Target, the ribonuclease P protein component from Bacillota: MIVKKKFRLKKDQDFKQVIAANHVQKNRIFVVYSNANEMGYPRVGISVSKKVGSAVTRNRIRRQIRMMVDQIINLEESVDLLIIVRSEYLNGDFEKNSKKLYELIDVPRRIINE

Starting antibody Fv: VH: QVQLQESGPGLVKPSETLSLTCTVSGGSISTRNIYWGWIRQPPGKGLEWIGSIDYDGYAEYNPSLKSRVTISVDTSKNQFSLKMNSMTAADTAVYYCARDVVINPGGRLFWRSIVFAYWGQGTLVTVSS VL: QSALTQPPSVSGAPGQRVAISCTGSSANIGAGNYVHWYQQLPRTAPKLLIYGNSERPSGVPDRFSGSQSGTSASLVITGLQPEDEADYFCQSKDNSRGVLVFGTGTKVTVL

Backbone model:
């Protein structure tokens, strides 16, 4: 579903705006920036550090991240999302990396009982 | 119920290193969407976040303290720890460990907040000759 | 100083209403970051009182309420009780420094 052109965060201006909003979450594998948008649908950008590998390797990783996001994305959510992939990504498999991504972007509503 | 207990020396000499351990019981330290944090409070003063660590060992620190603080986790012992170098009298405080819960109260995807949901009882650390 | 400012003290008689402000900026509360509140009774650890601006954990009386508007947040205690005498701290995230920050603290005195 997110392979469609409209669901991609592509313009340098949009990247800069999401980063400038500075709603950032991090772990060993990912840095995720987010910002509200007014589109009525999500836009997802994926940045892979050149340290991670060749252009072929980086494009494979982008496809893998799109698959991970597609499994959890709400197509009615008005959010810009920038996922930055760190070199630690290479030390995990798809399942481990998916868990670490979901810890940053798929947080269920939680009620604190006390 | 998850419980947290701080342990370590109550007295540290100036310029030396503070070492504290928090033991987690009644639950696993290896829990997703949970961070394990350290907060301190000088006597009669406010609260300062020191840093927090996830079960994979990824830590984030208060920038004002980052140069002299290390937080680590030992999942086999269900413990996490704080080391703070170059202690001074200004570091005299009650040190708390906490279970930091990641929440999404508004239900907005990709937005989250960290709340210090559960606290240890605290341990006073005095820095004195 | 802290990025979140609270009045040093407020007071009220039993049964009265008191309000505690938490004043932030566009880098924290004004950026849409949630505000949490903690109650600290004398010589005890802080206890979570309000999270996500206005949510109460179970066991917290409904006379405690929280709200947020613009760059500020407020904790309101209605029907003030003697056991409410404590220090209260707000907490949020400051995006400019990437730090979890507590407010300066407010002592509530019950007259």
């Amino acid at each position: 579903m997110i392979v469609k052109k409209k669901f991609r965060l592509k313009k340098d201006q949009d990247f800069k705006q999401v980063i400038a909003a500075n709603h950032v979450q991090k772990n060993r594998i990912f840095v995720v920036y987010s910002n509200a948008n007014e589109m009525g649908y999500p836009r997802v950008g994926i940045s892979v550090s050149k340290k991670v590998g060749s252009a072929v390797t980086r494009n494979r990783i982008r496809r893998q991240i799109r698959m991970m996001v597609d499994q959890i994305i709400n197509l009615e959510e008005s959010v810009d999302l920038l996922i930055i992939v760190r070199s630690e990504y290479l030390n995990g498999d798809f399942e481990k990396n998916s868990k670490k991504l979901y810890e940053l972007i798929d947080v269920p509503r939680r009620i604190i009982n006390e | 119920q998850v419980q947290l207990q701080e342990s370590g020396p109550g007295l540290v000499k100036p310029s030396e290193t503070l070492s504290l351990t928090c033991t987690v019981s009644g639950g696993s330290i290896s829990t997703r969407n949970i961070y394990w944090g350290w907060i301190r409070q000088p006597p009669g003063k406010g609260l300062e976040w020191i840093g927090s660590i996830d079960y994979d060992g990824y830590a984030e620190y208060n920038p004002s303290l980052k140069s002299r603080v290390t937080i680590s986790v030992d999942t086999s012992k269900n413990q996490f720890s704080l080391k703070m170098n170059s202690m001074t009298a200004a570091d005299t405080a009650v040190y708390y460990c906490a279970r930091d819960v990641v929440i999404n109260p508004g239900g907005r995807l990709f937005w989250r907040s960290i709340v210090f949901a559960y606290w240890g009882q605290g341990t006073l650390v005095t820095v004195s000759s | 100083q802290s990025a979140l400012t609270q009045p040093p003290s407020v007071s009220g008689a039993p049964g009265q209403r008191v309000a505690i402000s938490c004043t932030g900026s566009s880098a924290n509360i004004g950026a849409g970051n949630y505000v949490h509140w903690y109650q600290q009774l004398p010589r005890t650890a802080p206890k979570l009182l309000i999270y996500g601006n206005s949510e109460r954990p179970s066991g917290v009386p409904d006379r405690f309420s929280g709200s947020q508007s613009g760059t500020s947040a407020s904790l309101v205690i209605t029907g003030l009780q003697p056991e409410d005498e404590a220090d209260y701290f707000c907490q949020s995230k400051d995006n400019s420094r990437g730090v979890l920050v507590f407010g300066t603290g407010t002592k509530v005195t019950v007259l």

Numbering is sequential along each chain. Binder residues carry a VH or VL prefix, and unprefixed residues belong to the target. All structures and binding effects here are computed predictions rather than measurements.

At the start, CDR-H3 places VH F110 against a hydrophobic patch of I73, V79, L81 and I105, and also runs along the target's C-terminal tail from V107 onward. CDR-H2 meets K26 to R28 and the helix bearing K100 and E103. The VL loops hydrogen-bond to N22 through V24, while the VL framework rests against I112.

## Trial 1: CDR-H3 and VL framework

Relative to the parent sequence, VH P105->D + VH R108->N + VL Y51->I makes the Fv a poorer predicted binder. VL Y51 packs against I112 and hydrogen-bonds to its backbone, and isoleucine does neither. The VH mutations remove only glancing contacts with R109 and E77. The lost tyrosine is a plausible cause, but its share cannot be separated from theirs.

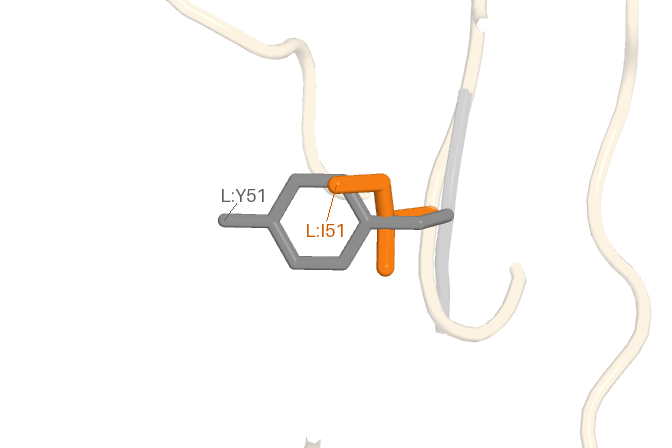
VL Y51->I with the old binder laid onto the new pose, old side chain gray and new orange; target residues, blue in other close-ups, are too distant to draw. Only one of the repeated predictions is pictured each time, with dashes for its possible hydrogen bonds; the text follows the consensus of the predictions, so the two can differ.

## Trial 2: VH 109 to 111

Note on VH L109->R + VH F110->L + VH W111->L: predicted affinity stays about the same, and the parent sequence is kept. VH L110 trades the hydrophobic patch for N35 and A36, and VH L111 loses the tryptophan's contacts with H23 and N35. VH R109, however, turns packing against E77 into a salt bridge and hydrogen-bonds to the I72 and I105 backbones. These polar gains may offset the lost aromatic packing.

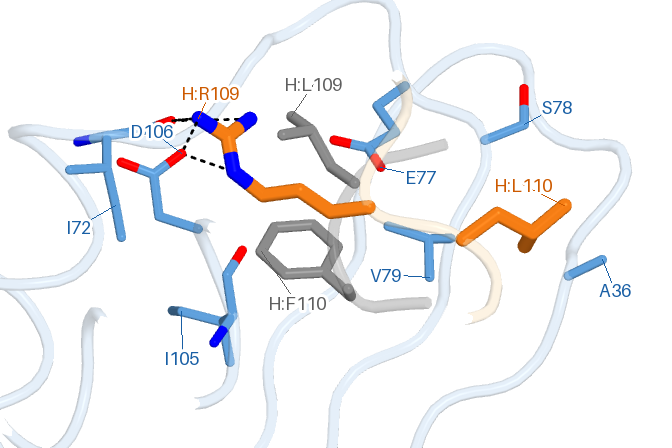
VH L109->R + VH F110->L beside I72, E77, V79 and I105.

## Trial 3: VH 105

The VH P105->V variant's predicted engagement with the target fades sharply. Proline only brushes R109 and valine holds no contact, which hardly explains so large a loss. Proline's restricted backbone may help shape CDR-H3.

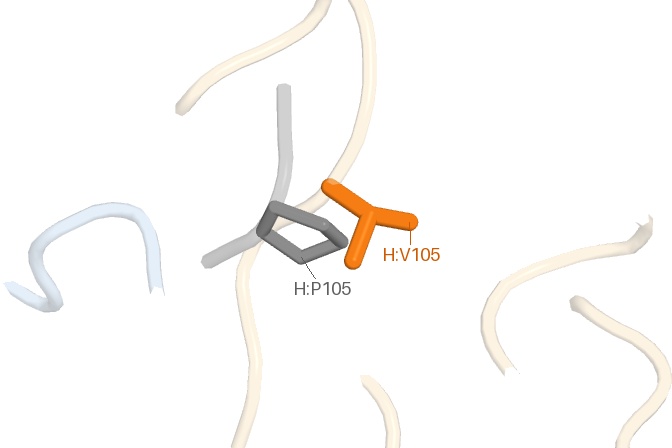
VH P105->V, with no target residue near enough to draw.

## Trial 4: VH 103

VH I103->N gives a poorer predicted binder than the parent sequence. Isoleucine packs against I112, whereas asparagine lies against R110 and hydrogen-bonds to its backbone. VH R32 gains a salt bridge to D106, while VH Y118 leaves E114. The new polar contacts apparently do not repay the loss of hydrophobic packing on the tail.

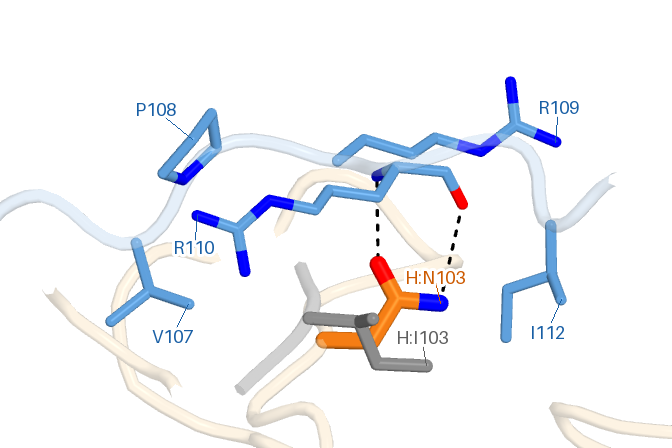
VH I103->N near V107, R110 and I112.

## Trial 5: CDR-H2, H3 and L1

Relative to the parent sequence, VH G57->Y + VH N104->M + VL N33->R makes the Fv a far poorer predicted binder. In the parent, VH N104 hydrogen-bonds to the V107 backbone, while VH G57 and VL N33 graze R28 and H23. The variant cannot be placed reliably, so its contacts are unknown. Crowding by three larger side chains is one possible cause.

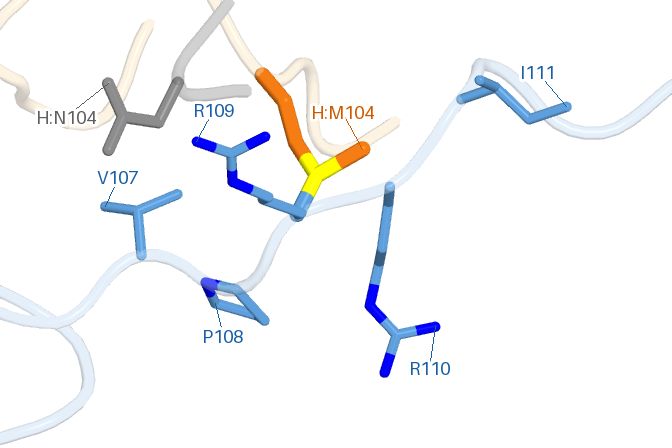
VH N104->M alongside V107 to I111.

## Trial 6: VH 56, VH 103 and VL 33

Note on VH D56->G + VH I103->V + VL N33->E: modelled affinity weakens. The VH D56 salt bridge to K100 and backbone hydrogen bond to R28 both disappear. VH V103 meets I111 instead of I112, and VL E33 remains marginal at H23. The pose shifts and VH Y58 leaves N27 and R28, suggesting a loosened CDR-H2 anchor that new bonds along the tail do not replace.

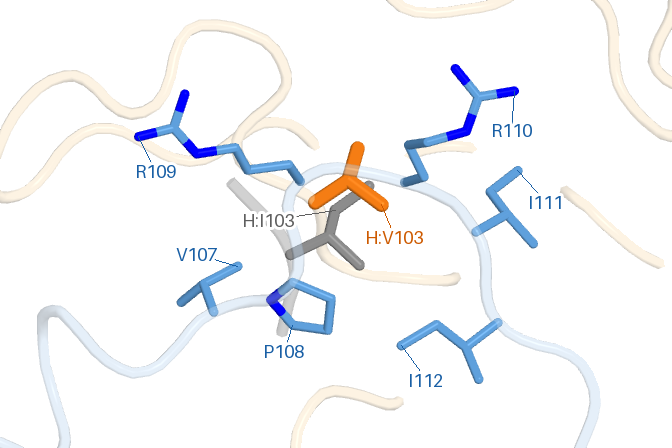
VH I103->V beside the tail from V107 to I112.

## Trial 7: CDR-H2, L2 and L3

With VH Y55->H + VL P57->A + VL N95->G, computed engagement falls steeply. In the parent, VH Y55 hydrogen-bonds to E103, VL P57 skims I112, and VL N95 holds N22 through packing and a backbone hydrogen bond. No trustworthy pose emerges for the variant, so contacts cannot assign the cause.

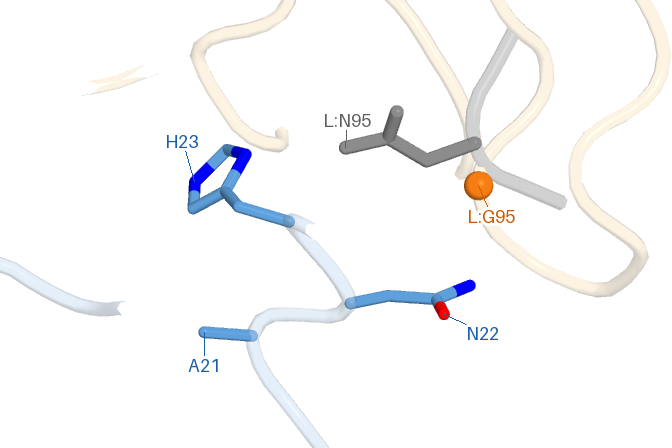
VL N95->G near A21, N22 and H23.

## Trial 8: VH 55

VH Y55->D gives a better predicted binder than the parent sequence and is carried forward. The hydrogen bond to E103 goes, and aspartate makes no lasting contact of its own; elsewhere VL S58 gains packing on N113. The contacts do not readily explain the gain. A negative charge near K100 may help at longer range.

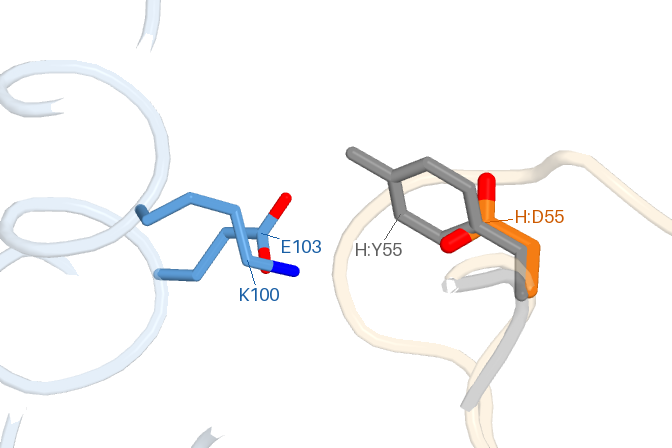
VH Y55->D with K100 and E103.

## Trial 9: VH 58, VL 33 and VL 51

Relative to the parent sequence, VH Y58->P + VL N33->Q + VL Y51->D makes the Fv a far poorer predicted binder. Two interface tyrosines go at once: VH Y58, which covers K26 to R28 and hydrogen-bonds to R86, and VL Y51 on I112. VL N33 has little contact to lose. The new pose is uncertain, but proline could both remove a broad contact surface and distort CDR-H2.

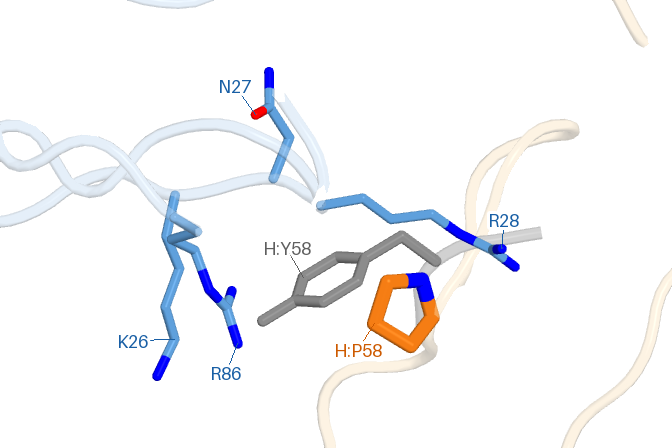
VH Y58->P with K26, N27, R28 and R86.

## Trial 10: VH 33, VL 51 and VL 96

Note on VH N33->F + VL Y51->D + VL S96->Y: predicted affinity improves, and all three mutations enter the parent sequence. VH N33 only grazes E103, V107, P108 and R110, whereas phenylalanine packs against the first three, where the helix gives way to the tail. VL D51 still touches I112 but loses the hydrogen bond, and VL Y96 stays peripheral at N22. The new VH ring is the likeliest contributor, though it is not tested alone.

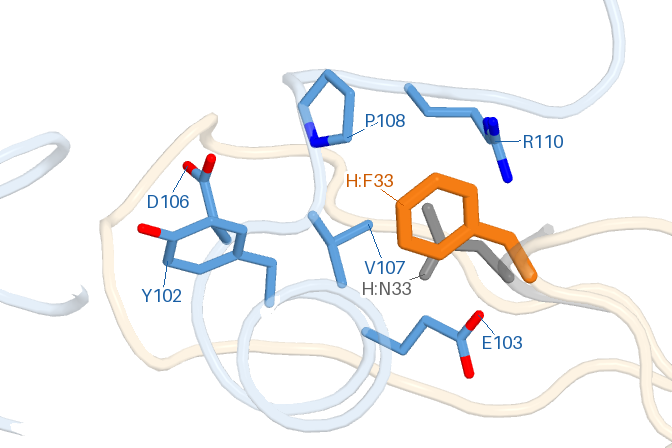
VH N33->F among E103, V107, P108 and R110.

## Trial 11: VH 33, VL 51 and VL 98

With VH F33->Y + VL D51->Y + VL G98->Q, modelled engagement intensifies, and this variant becomes the parent sequence. VH Y33 keeps the ring packing and adds a hydrogen bond to the D106 backbone. The restored VL Y51 packs against R110 and I111 rather than I112 and bonds to the I111 backbone. VL Q98 reaches where glycine cannot, hydrogen-bonding to N22 and resting on V24. Each mutation adds hydrogen bonding, so none takes sole credit.

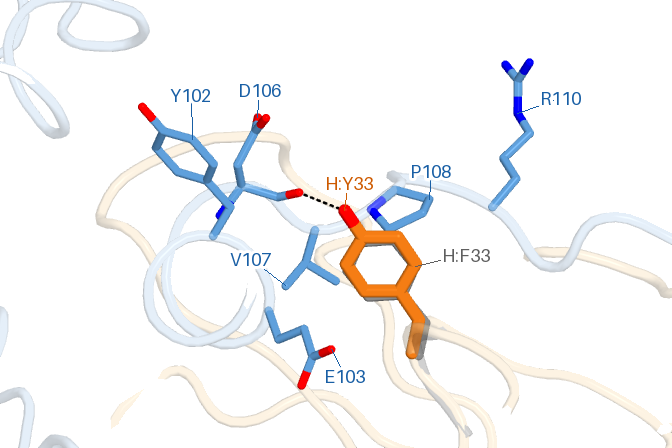
VH F33->Y beside E103, D106, V107 and P108.

## Trial 12: VH 107

VH G107->S gives a poorer predicted binder than the parent sequence. Locally, only a faint contact with R109 disappears. However, VH V101 and VH I103 leave I111, and VH N104 loses its backbone bond to P108, while the VL framework picks up I112. Glycine may permit a loop conformation that keeps the tail aligned.

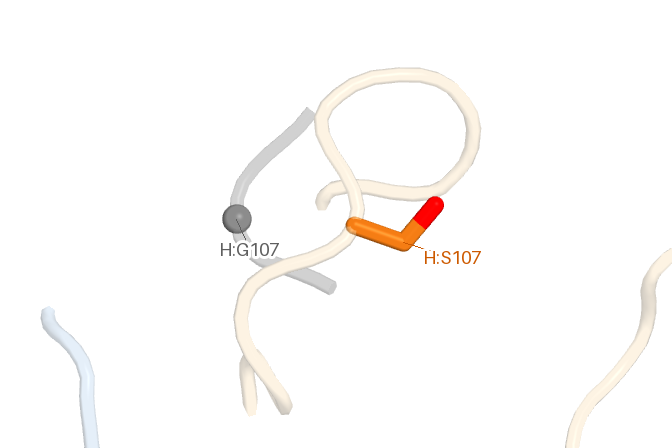
VH G107->S with the old binder laid onto the new pose and no target residue close enough to draw.

## Trial 13: VH 58

Relative to the parent sequence, VH Y58->W makes the Fv a poorer predicted binder. Tryptophan still covers K26 to R28, but merely packs against R86 where tyrosine forms a hydrogen bond. CDR-H3 also loses contacts with I111 and P108. Tyrosine's hydroxyl or its smaller ring probably suits this spot better.

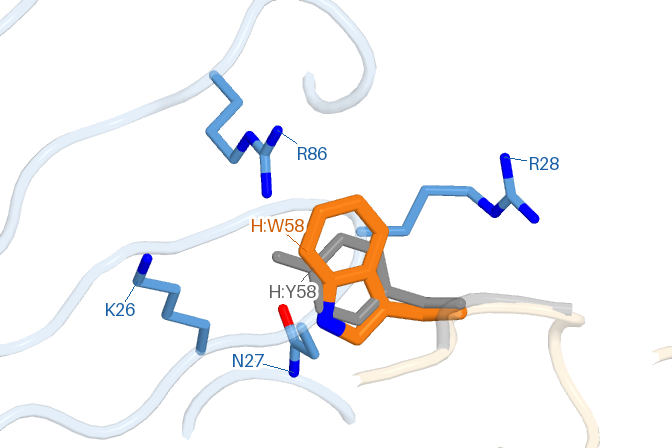
VH Y58->W against K26, N27, R28 and R86.

## Trial 14: VH 33, VH 54 and VL 51

Note on VH Y33->F + VH D54->G + VL Y51->H: computed affinity weakens. Each mutation removes a polar contact: the hydrogen bond to the D106 backbone, a salt bridge to K100, and the hydrogen bond to the I111 backbone, respectively. VH F33 retains its packing, and VL H51 settles on I112. Any of the three losses could contribute.

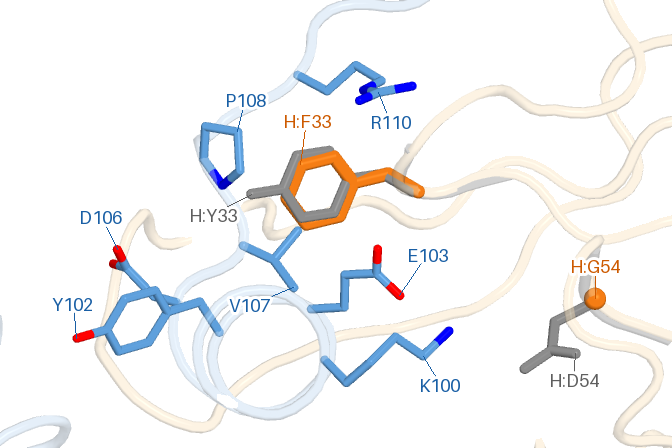
VH Y33->F + VH D54->G near K100, E103, D106 and V107.

## Trial 15: VH 33

The VH Y33->H variant's predicted engagement with the target fades. Histidine keeps E103 and V107 but loses P108 and the D106 hydrogen bond, and VH V101 and VH I103 again leave I111. The smaller ring seems too short to span this site.

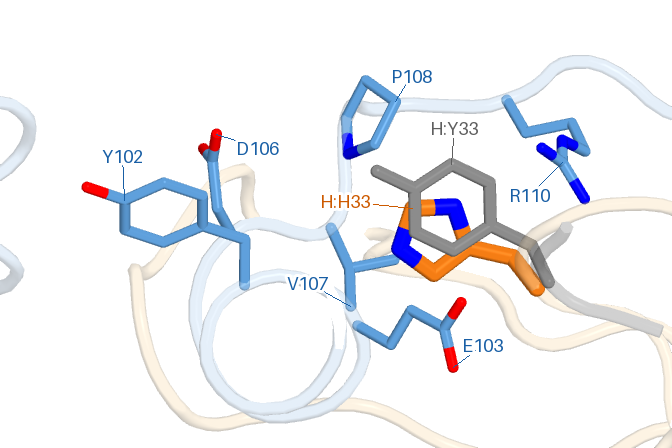
VH Y33->H with E103, D106, V107 and P108.

## The resulting design

The best design comes from trial 11 and is predicted to bind far better than the start. It carries VH N33->Y + VH Y55->D + VL S96->Y + VL G98->Q, and its interface is modelled with confidence.

Final sequence: VH: QVQLQESGPGLVKPSETLSLTCTVSGGSISTRYIYWGWIRQPPGKGLEWIGSIDDDGYAEYNPSLKSRVTISVDTSKNQFSLKMNSMTAADTAVYYCARDVVINPGGRLFWRSIVFAYWGQGTLVTVSS VL: QSALTQPPSVSGAPGQRVAISCTGSSANIGAGNYVHWYQQLPRTAPKLLIYGNSERPSGVPDRFSGSQSGTSASLVITGLQPEDEADYFCQSKDNYRQVLVFGTGTKVTVL

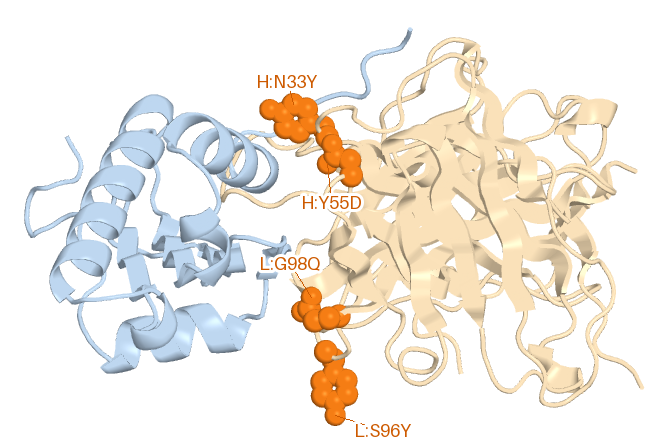
The whole final complex, target pale blue and binder pale orange, with side chains that differ from the start as orange spheres.

## What this target wants

The predictions favor tyrosines that both pack and hydrogen-bond: VH Y33 at the end of the helix, VH Y58 across K26 to R28 and R86, and VL Y51 on the tail, though the last is only varied alongside other mutations. They also favor an acidic CDR-H2, with VH D54 and VH D56 pairing with K100 and VH D55 between them. Aliphatic VH V101, VH I103 and VH V115 gather around I111, while polar VL N95 and VL Q98 hold N22. VH F110 covers the hydrophobic patch, although replacing it and VH W111 with leucines is tolerated in company with VH R109.

The predictions disfavor histidine at VH 33, tryptophan at VH 58 and asparagine at VH 103, as well as combinations that remove a K100 salt bridge. They also favor keeping VH P105 and VH G107, which probably matter more for the shape of CDR-H3 than for direct contact.